# Binder Workshop: A Nanobody Against a Nucleotidyl Transferase Domain

Target, the polymerase nucleotidyl transferase domain from Desulfoluna: MKRFGLKPSEIMAIQMAAARFPSVESILIFGSRAKGTEKAASDIDLAVKGEGVSPEEILKLKDILEEETLIPYFFDIIHYNTLQSPALRSHIHRVGKAIYRKTASS

Starting nanobody, numbered sequentially along the chain: QVQLVESGGGSVQAGGSLRLSCAASGYTYLIDQMGWFRQAPGKEREGVAALNTRDGSTYYADSVKGRFTVSLDNAKNTVYLQMNSLKPEDTALYYCAARMFSRRVTIDVDRYEYWGQGTQVTVSA

The predicted pose of the binder on its target:
């Protein structure tokens, strides 16, 4: 059963990629896929939460998702903690849904 | 962090022209798009023009198409907005904005992460 227009294997791949970055505390999916209004080729919009996440880590995460996984879509990734846009923050607040949460212990 | 500094605002009579500049600094190698937005008194902020910094593609609001041109100086990480045939209705605070980590050009205000402080444009009748 698909969630956000994604196969379970695709969701797992996002989670596994995110888990490679200890600074990432959680990821929200937002945009059309979170609202259930996505088109067949819609981008995957992700908001990365984590105070210690660097821009370089987000770039590396995006590269992993687009080059190492079999996910056939492009990603639009933002760092939630440094947002300066009230409109984007409000959108994520209204429609964002967690797709990954870091486990508290190993 | 990305910092955006607008300049070039001012007062002009209807039919005149102005050129706005927006200089980006900080993590500029991560910026995929830059755009111009405006907010008139009592109105919501609206998109004016945007440019993809990687492939040069552009998008314009219908209200400015044919009158405004967005362009980029990659060497300076500076985007420009050439505003011709200005009308009193173009009076607003003009903002520069930037997006990272995305491929599609848009003038949707709720897609932009980083914002400048704005520069005032006033067009007299």
């Amino acid at each position: 059963m698909k969630r956000f227009g994604l196969k379970p294997s695709e969701i797992m791949a996002i989670q596994m990629a995110a888990a490679r970055f200890p600074s990432v505390e959680s990821i929200l999916i937002f945009g059309s896929r979170a609202k259930g209004t996505e088109k067949a080729a819609s981008d995957i919009d992700l908001a990365v939460k984590g105070e210690g996440v660097s821009p370089e880590e987000i770039l590396k995460l995006k590269d992993i998702l687009e080059e190492e996984t079999l996910i056939p879509y492009f990603f639009d990734i933002i760092h939630y903690n440094t947002l300066q846009s009230p409109a984007l923050r409000s959108h994520i607040h209204r429609v964002g849904k967690a797709i990954y949460r870091k486990t508290a212990s190993s | 962090q990305v910092q955006l500094v607008e300049s070039g605002g001012g007062s002009v009579q209807a039919g005149g022209s102005l050129r706005l500049s927006c200089a980006a600094s900080g993590y500029t190698y991560l910026i995929d798009q830059m755009g111009w937005f405006r907010q008139a008194p009592g109105k919501e902020r609206e998109g004016v023009a945007a440019l993809n910094t990687r492939d040069g593609s552009t998008y314009y609001a219908d209200s400015v198409k044919g009158r405004f041109t967005v362009s980029l100086d990659n060497a300076k990480n500076t985007v420009y907005l050439q505003m011709n045939s200005l009308k009193p209705e173009d009076t607003a605070l003009y903002y520069c904005a930037a997006r990272m980590f995305s491929r599609r050009v848009t003038i949707d205000v709720d897609r932009y992460e980083y914002w400048g402080q704005g520069t005032q444009v006033t067009v007299s009748a």

Every structure and every binding outcome below was computed, and none was measured in a laboratory.

## 1. D110->E

Problem: The starting design is the first incumbent. Position 110 is in CDR3, and D110->E keeps the negative charge on a slightly longer side chain. Does the extra length matter?

Solution: The swap is predicted to be neutral, so the incumbent keeps D110. Neither version is placed reliably against the target, so there are no contacts to reason from. An unchanged charge is at least consistent with a tie.

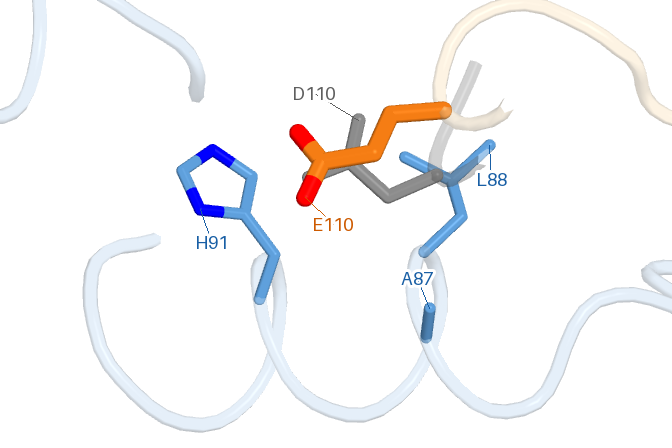
Close-up of D110->E, with the old side chain in gray, the new one in orange and target residues A87, L88 and H91 in blue. These views use one predicted model apiece and draw its polar contacts as dashes; some don't hold up in repeat predictions, and the text doesn't count them.

## 2. F101->I

Problem: F101, also in CDR3, is a large aromatic residue. F101->I stays greasy but gives up the ring. Is greasiness enough?

Solution: F101->I is predicted to bind worse, and F101 stays. The model offers no trustworthy placement for either side chain, so the contacts cannot say why. The loss of aromatic surface is one possible reason.

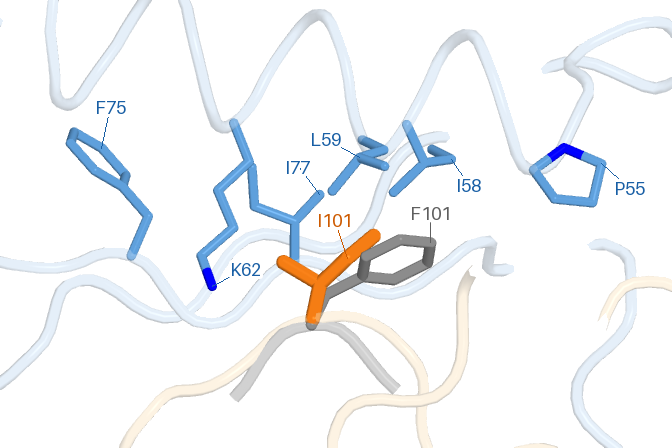
Close-up of F101->I, with target residues P55, I58, L59, K62, F75 and I77.

## 3. L30->R

Problem: Position 30 is in CDR1. L30->R replaces a greasy side chain with a long, positively charged one. Does a charge help here?

Solution: The arginine version ranks lower, and the incumbent keeps L30. Without a dependable pose before or after, no lost or gained contact can be named. The result hints only that this position may not favor a positive charge.

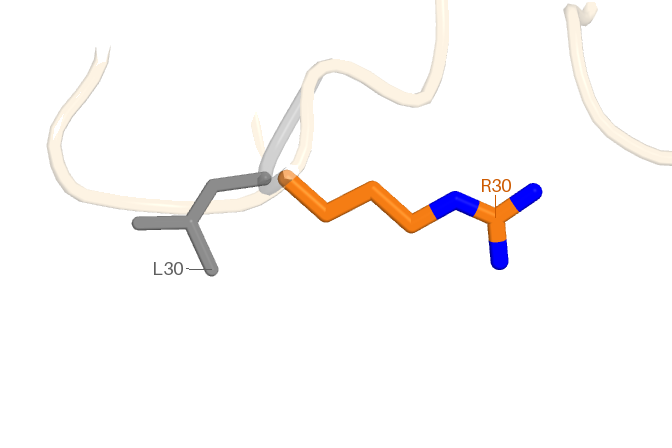
Close-up of L30->R, with the old binder laid onto the new pose and no target residue close enough to be drawn.

## 4. R103->L

Problem: R103 sits in the middle of CDR3. R103->L removes its positive charge and leaves a medium-sized greasy side chain. What happens to binding?

Solution: This swap is predicted to impair binding, so R103 remains. Again the model settles on no clear arrangement for either residue, and the contacts leave the drop unexplained. Lost charge is a candidate reason, but this trial alone cannot establish it.

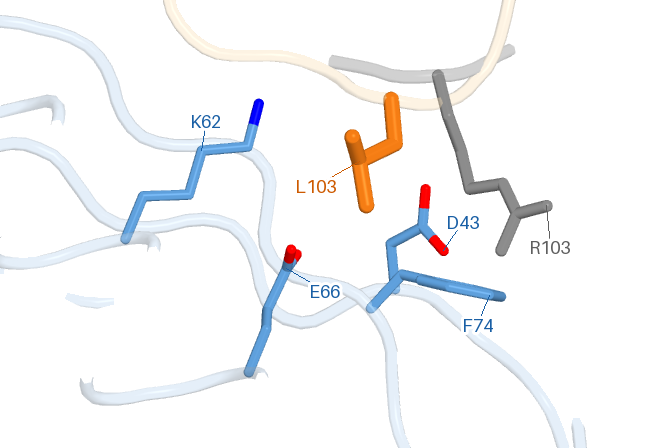
Close-up of R103->L, with target residues D43, K62, E66 and F74.

## 5. M100->W

Problem: M100 neighbors F101 in CDR3. M100->W exchanges a flexible greasy side chain for a bulky aromatic one. Does the added surface pay off?

Solution: M100->W is predicted to be deleterious, and the incumbent still matches the starting design. No contact is modelled reliably for either side chain. Tryptophan's bulk may be hard to fit here, though nothing in the contacts confirms it.

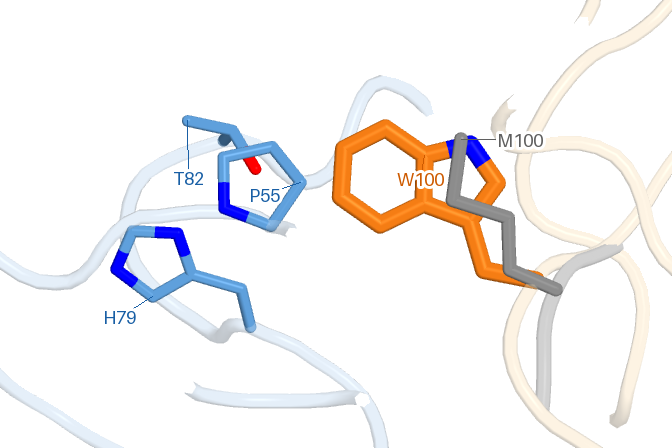
Close-up of M100->W, with target residues P55, H79 and T82.

## 6. R103->H

Problem: Position 103 returns with a different replacement. R103->H swaps a long, charged side chain for a smaller aromatic ring. Does histidine suit the spot?

Solution: R103->H is predicted to improve binding and is carried forward. R103 has no reliable placement, whereas H103 lies against the target's F74, and its backbone hydrogen-bonds to the target's D76. A likely reason is that an aromatic ring pairs well with F74, something neither arginine nor leucine can offer.

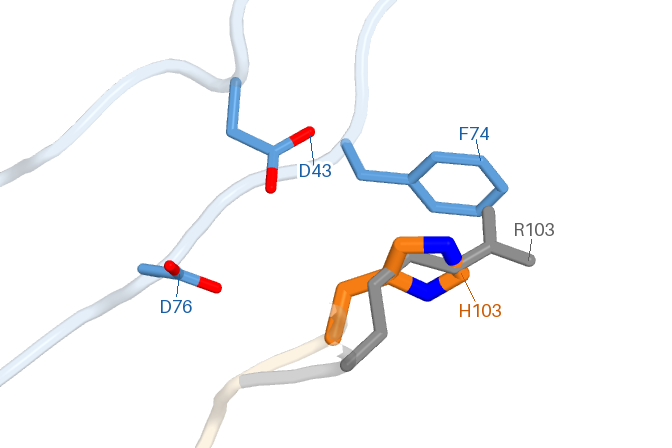
Close-up of R103->H, with target residues D43, F74 and D76.

## 7. Y114->F

Problem: The incumbent now carries H103. Y114 is near the end of CDR3, and Y114->F removes only its hydroxyl. Is that group needed?

Solution: The two versions rank about level, so the incumbent keeps Y114. Y114 rests against the target's Q84, while F114 makes only slight contact with it. Backbone hydrogen bonds from E113 and W115 to Q84 also disappear. These losses would suggest a penalty, so the contacts do not explain the tie.

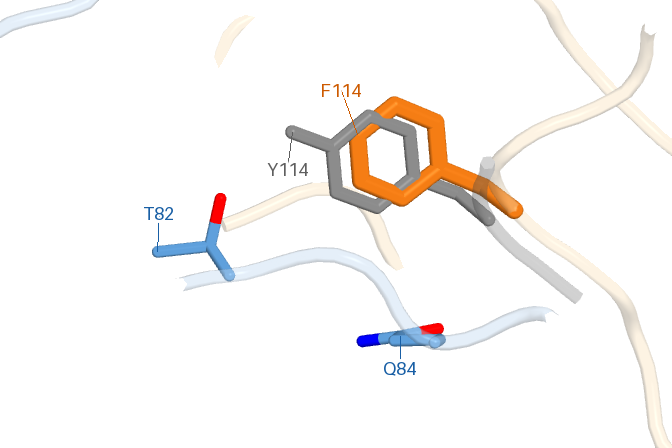
Close-up of Y114->F, with target residues T82 and Q84.

## 8. R99->N

Problem: R99 opens the CDR3 stretch under test. R99->N trades a long, positive side chain for a short, neutral, polar one. Can polarity stand in for charge?

Solution: R99->N is predicted to bind far more weakly, and R99 stays. R99 forms a salt bridge with the target's D76. With N99, the model no longer finds a dependable pose. Asparagine has no charge to offer the acid, which probably accounts for much of the fall.

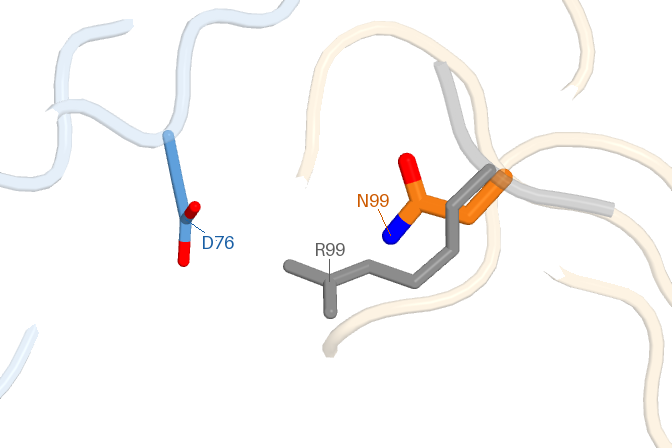
Close-up of R99->N, with target residue D76.

## 9. R111->P

Problem: R111 lies toward the far end of CDR3. R111->P removes a positive charge and introduces a rigid residue. How well is that tolerated?

Solution: The proline version ranks far lower, and the incumbent is unchanged. R111 makes a salt bridge with the target's D45, but P111 leaves no reliable placement at all. The missing charge is a sensible explanation, though proline's rigidity could also contribute.

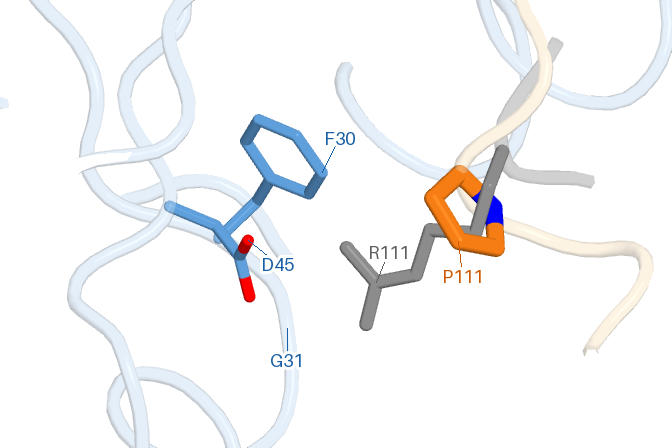
Close-up of R111->P, with target residues F30, G31 and D45.

## 10. H103->K

Problem: H103 came in with the incumbent. H103->K brings back a long, positively charged side chain at that position. Is a full charge better than a ring?

Solution: H103->K is predicted to impair binding severely, so H103 stays. The packing on the target's F74 and the backbone hydrogen bond to D76 both vanish along with the confident pose. Lysine has no aromatic ring to set against F74, which fits the results for arginine and leucine here.

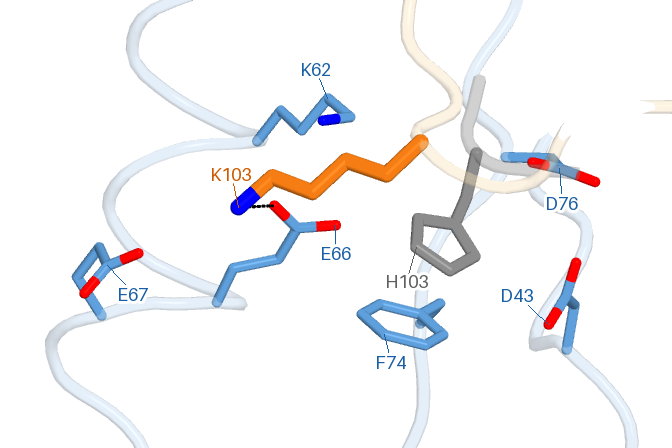
Close-up of H103->K, with target residues D43, K62, E66, E67, F74 and D76.

## 11. Y112->W

Problem: Y112 is in the later part of CDR3. Y112->W replaces one aromatic side chain with a larger one. Does size help?

Solution: Y112->W is predicted to be beneficial, and W112 joins H103 in the incumbent. Y112 only grazes the target's S85 and L88, while W112 gains a hydrogen bond from its backbone to S85. The larger aromatic surface may help, but the modelled contacts do not show the side chain itself doing the work.

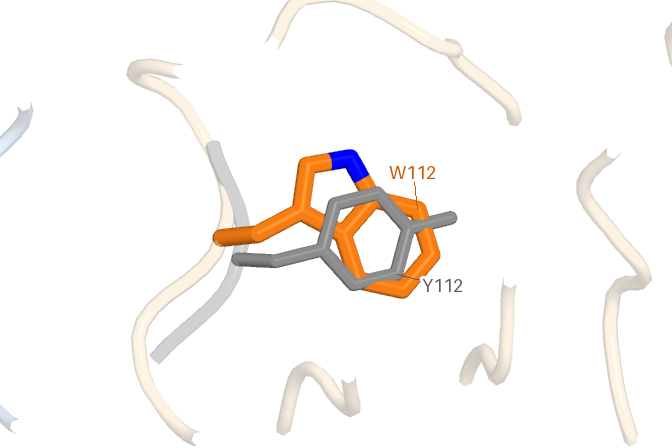
Close-up of Y112->W, with no target residue close enough to be drawn.

## 12. V105->L

Problem: V105 sits in CDR3, two residues past H103. V105->L makes a greasy side chain slightly larger. Can so mild a swap register?

Solution: The leucine version ranks higher, so L105 is carried forward with H103 and W112. Neither V105 nor L105 holds a steady contact with the target. Elsewhere, H103 gains a hydrogen bond to the target's D43. Any benefit may therefore be indirect, through the loop, but that link is unproven.

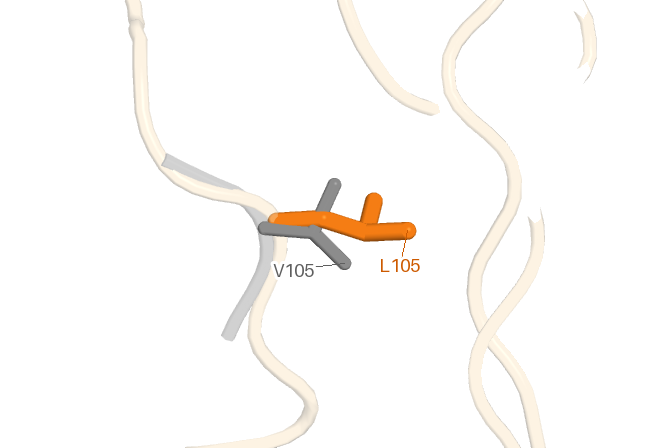
Close-up of V105->L, with no target residue close enough to be drawn.

## 13. F101->R

Problem: Position 101 is tested again. F101->R replaces a greasy ring with a long, positively charged side chain. Will the target accept it?

Solution: F101->R is predicted to bind far worse, and F101 stays. The phenylalanine nestles among the target's P55, I58, L59 and I77, and shares a backbone-to-backbone hydrogen bond with I77. With R101 the confident pose is gone. A charged group is probably a poor match for such a greasy patch.

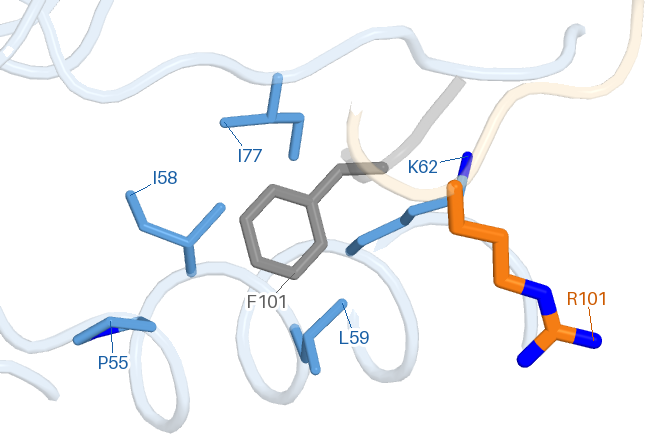
Close-up of F101->R, with target residues P55, I58, L59, K62 and I77.

## 14. L30->Y

Problem: Back in CDR1, L30->Y replaces a greasy side chain with a larger aromatic one that carries a hydroxyl. Is this a better fit?

Solution: L30->Y is predicted to bind more tightly, and Y30 enters the incumbent. L30 packs against the target's P55 and L59, and Y30 keeps both while adding E56. The cost is a hydrogen bond from neighboring Y29 to E56. Broader aromatic contact plausibly outweighs that loss.

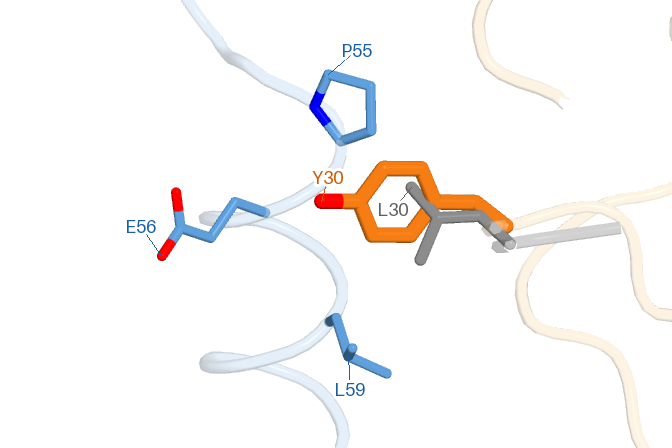
Close-up of L30->Y, with target residues P55, E56 and L59.

## 15. W112->N

Problem: The incumbent holds W112. W112->N puts a small, polar side chain in place of a large aromatic one. How much does the ring matter?

Solution: W112->N ranks far lower, and W112 stays. Residue 112 touches the target's S85 and L88 only lightly in both versions, but Y114 loses its packing on T82. Losing a large aromatic group may disturb the surrounding loop, although the contacts explain so large a fall only in part.

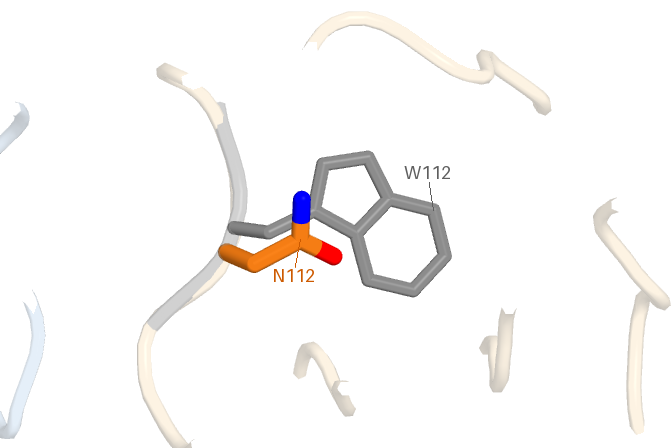
Close-up of W112->N, with no target residue close enough to be drawn.

## 16. F101->V

Problem: F101->V keeps position 101 greasy but makes it much smaller. Is a compact side chain sufficient?

Solution: The swap is predicted to be deleterious, and F101 is retained. V101 still packs on the target's I58 and I77 and keeps the backbone hydrogen bond to I77. It adds K62 but loses P55 and L59, with M100 now covering P55. The smaller side chain probably fills the greasy patch less completely.

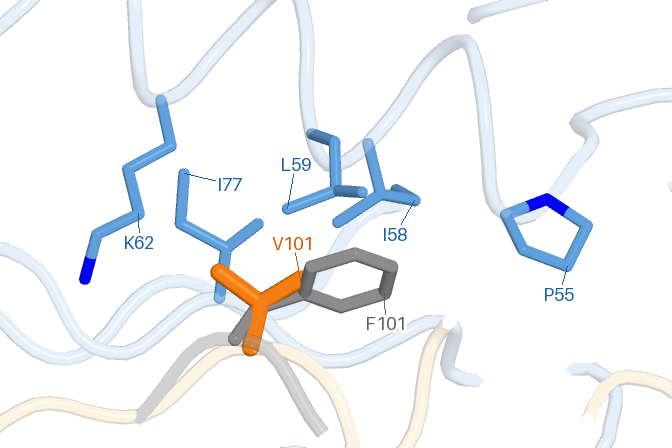
Close-up of F101->V, with target residues P55, I58, L59, K62 and I77.

## 17. D110->G

Problem: D110->G strips position 110 of both its charge and its side chain. Does the incumbent depend on either?

Solution: Binding is predicted to be essentially unchanged, so D110 stays by default. Both D110 and G110 make only a faint contact with the target's L88. With so little at stake in the interface, a neutral result is unsurprising.

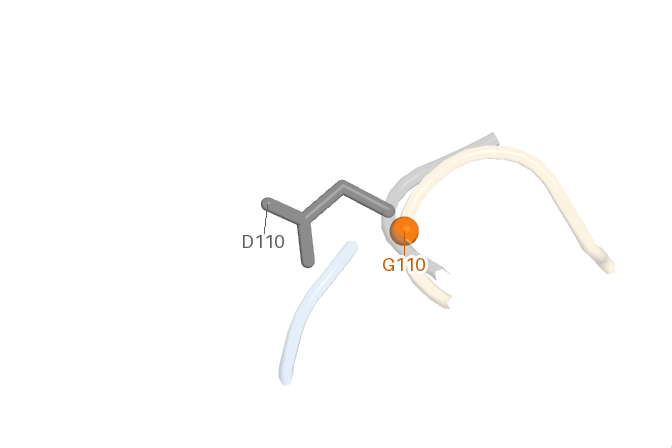
Close-up of D110->G, with no target residue close enough to be drawn.

## 18. Y30->S

Problem: Y30->S keeps a hydroxyl at position 30 but discards the aromatic ring. Which part counts?

Solution: Y30->S is predicted to weaken binding greatly, and Y30 stays. Y30 packs on the target's P55, E56 and L59, while S30 just brushes P55. Y29 moves onto L59, and the side chain of R104 gains a hydrogen bond to the backbone of A41, yet neither appears to compensate. The lost aromatic bulk is the likely cause.

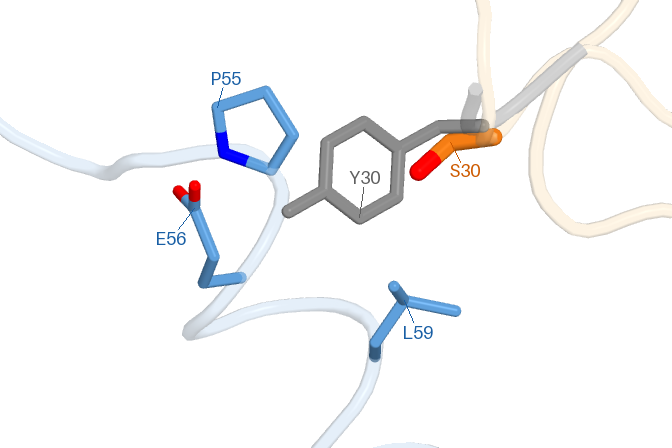
Close-up of Y30->S, with target residues P55, E56 and L59.

## 19. R111->N

Problem: R111->N removes the positive charge at position 111 without proline's rigidity. Does a polar side chain suffice?

Solution: R111->N ranks far lower, and the incumbent keeps R111. The arginine forms salt bridges with the target's D45 and D76, whereas N111 has only a weak touch on D45. Since asparagine and proline both fail to supply a charge, its loss is the simplest shared explanation.

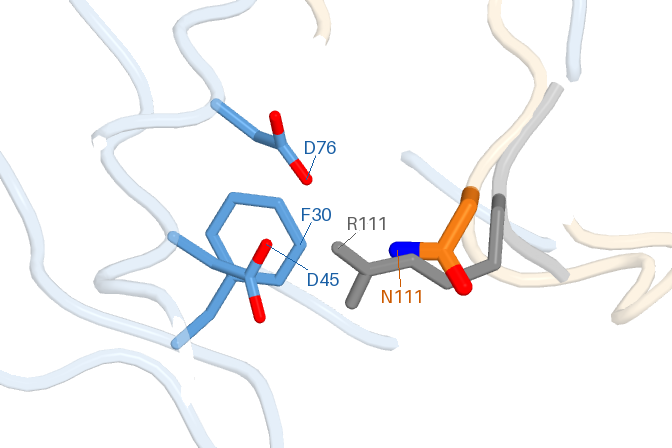
Close-up of R111->N, with target residues F30, D45 and D76.

## The resulting design

The overall best is the incumbent carrying L30->Y, R103->H, V105->L and Y112->W. It is predicted to bind far better than the starting design, with a confidently modelled interface.

Best design: QVQLVESGGGSVQAGGSLRLSCAASGYTYYIDQMGWFRQAPGKEREGVAALNTRDGSTYYADSVKGRFTVSLDNAKNTVYLQMNSLKPEDTALYYCAARMFSHRLTIDVDRWEYWGQGTQVTVSA

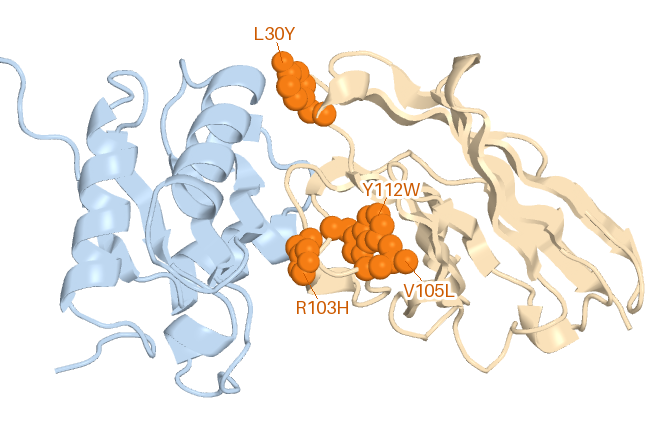
The whole final complex, with the target in pale blue, the binder in pale orange and the side chains that differ from the start as orange spheres.

## What this target wants from a binder

The predictions favor a binder that meets a greasy patch and a group of acids at the same time. The patch, formed by the target's P55, I58, L59 and I77, favors a large aromatic side chain at binder position 101: phenylalanine outranks isoleucine, valine and arginine. Beside it, position 30 favors tyrosine over leucine, and serine and arginine both fare poorly in their trials.

The target's acids call for positive charge in specific places. R99 pairs with D76, and R111 pairs with D45 and D76; each neutral replacement tested is predicted to be very costly. Positive charge is not welcome everywhere, however. Position 103, next to F74, favors histidine, while lysine, leucine and the original arginine rank lower.

Position 112 favors a large aromatic residue, tryptophan above tyrosine, with asparagine far behind, though its direct contacts are too slight to explain this fully. Leucine at 105 helps for reasons that remain unclear. Position 110 tolerates aspartate, glutamate or glycine, and at 114 phenylalanine matches tyrosine in the one background tested. Tryptophan at 100 is best avoided, on the evidence of a single trial without a reliable pose.

In the final model, Y27 also packs on P55, R104 forms a salt bridge with D43, and E113 and W115 hydrogen-bond to Q84 through their backbones. None of these four was varied, so their importance is only suggested. Overall, the predictions favor keeping the aromatic groups on the greasy patch and the arginines opposite the acids, and avoiding small or charged residues at 30 and 101 and neutral ones at 99 and 111.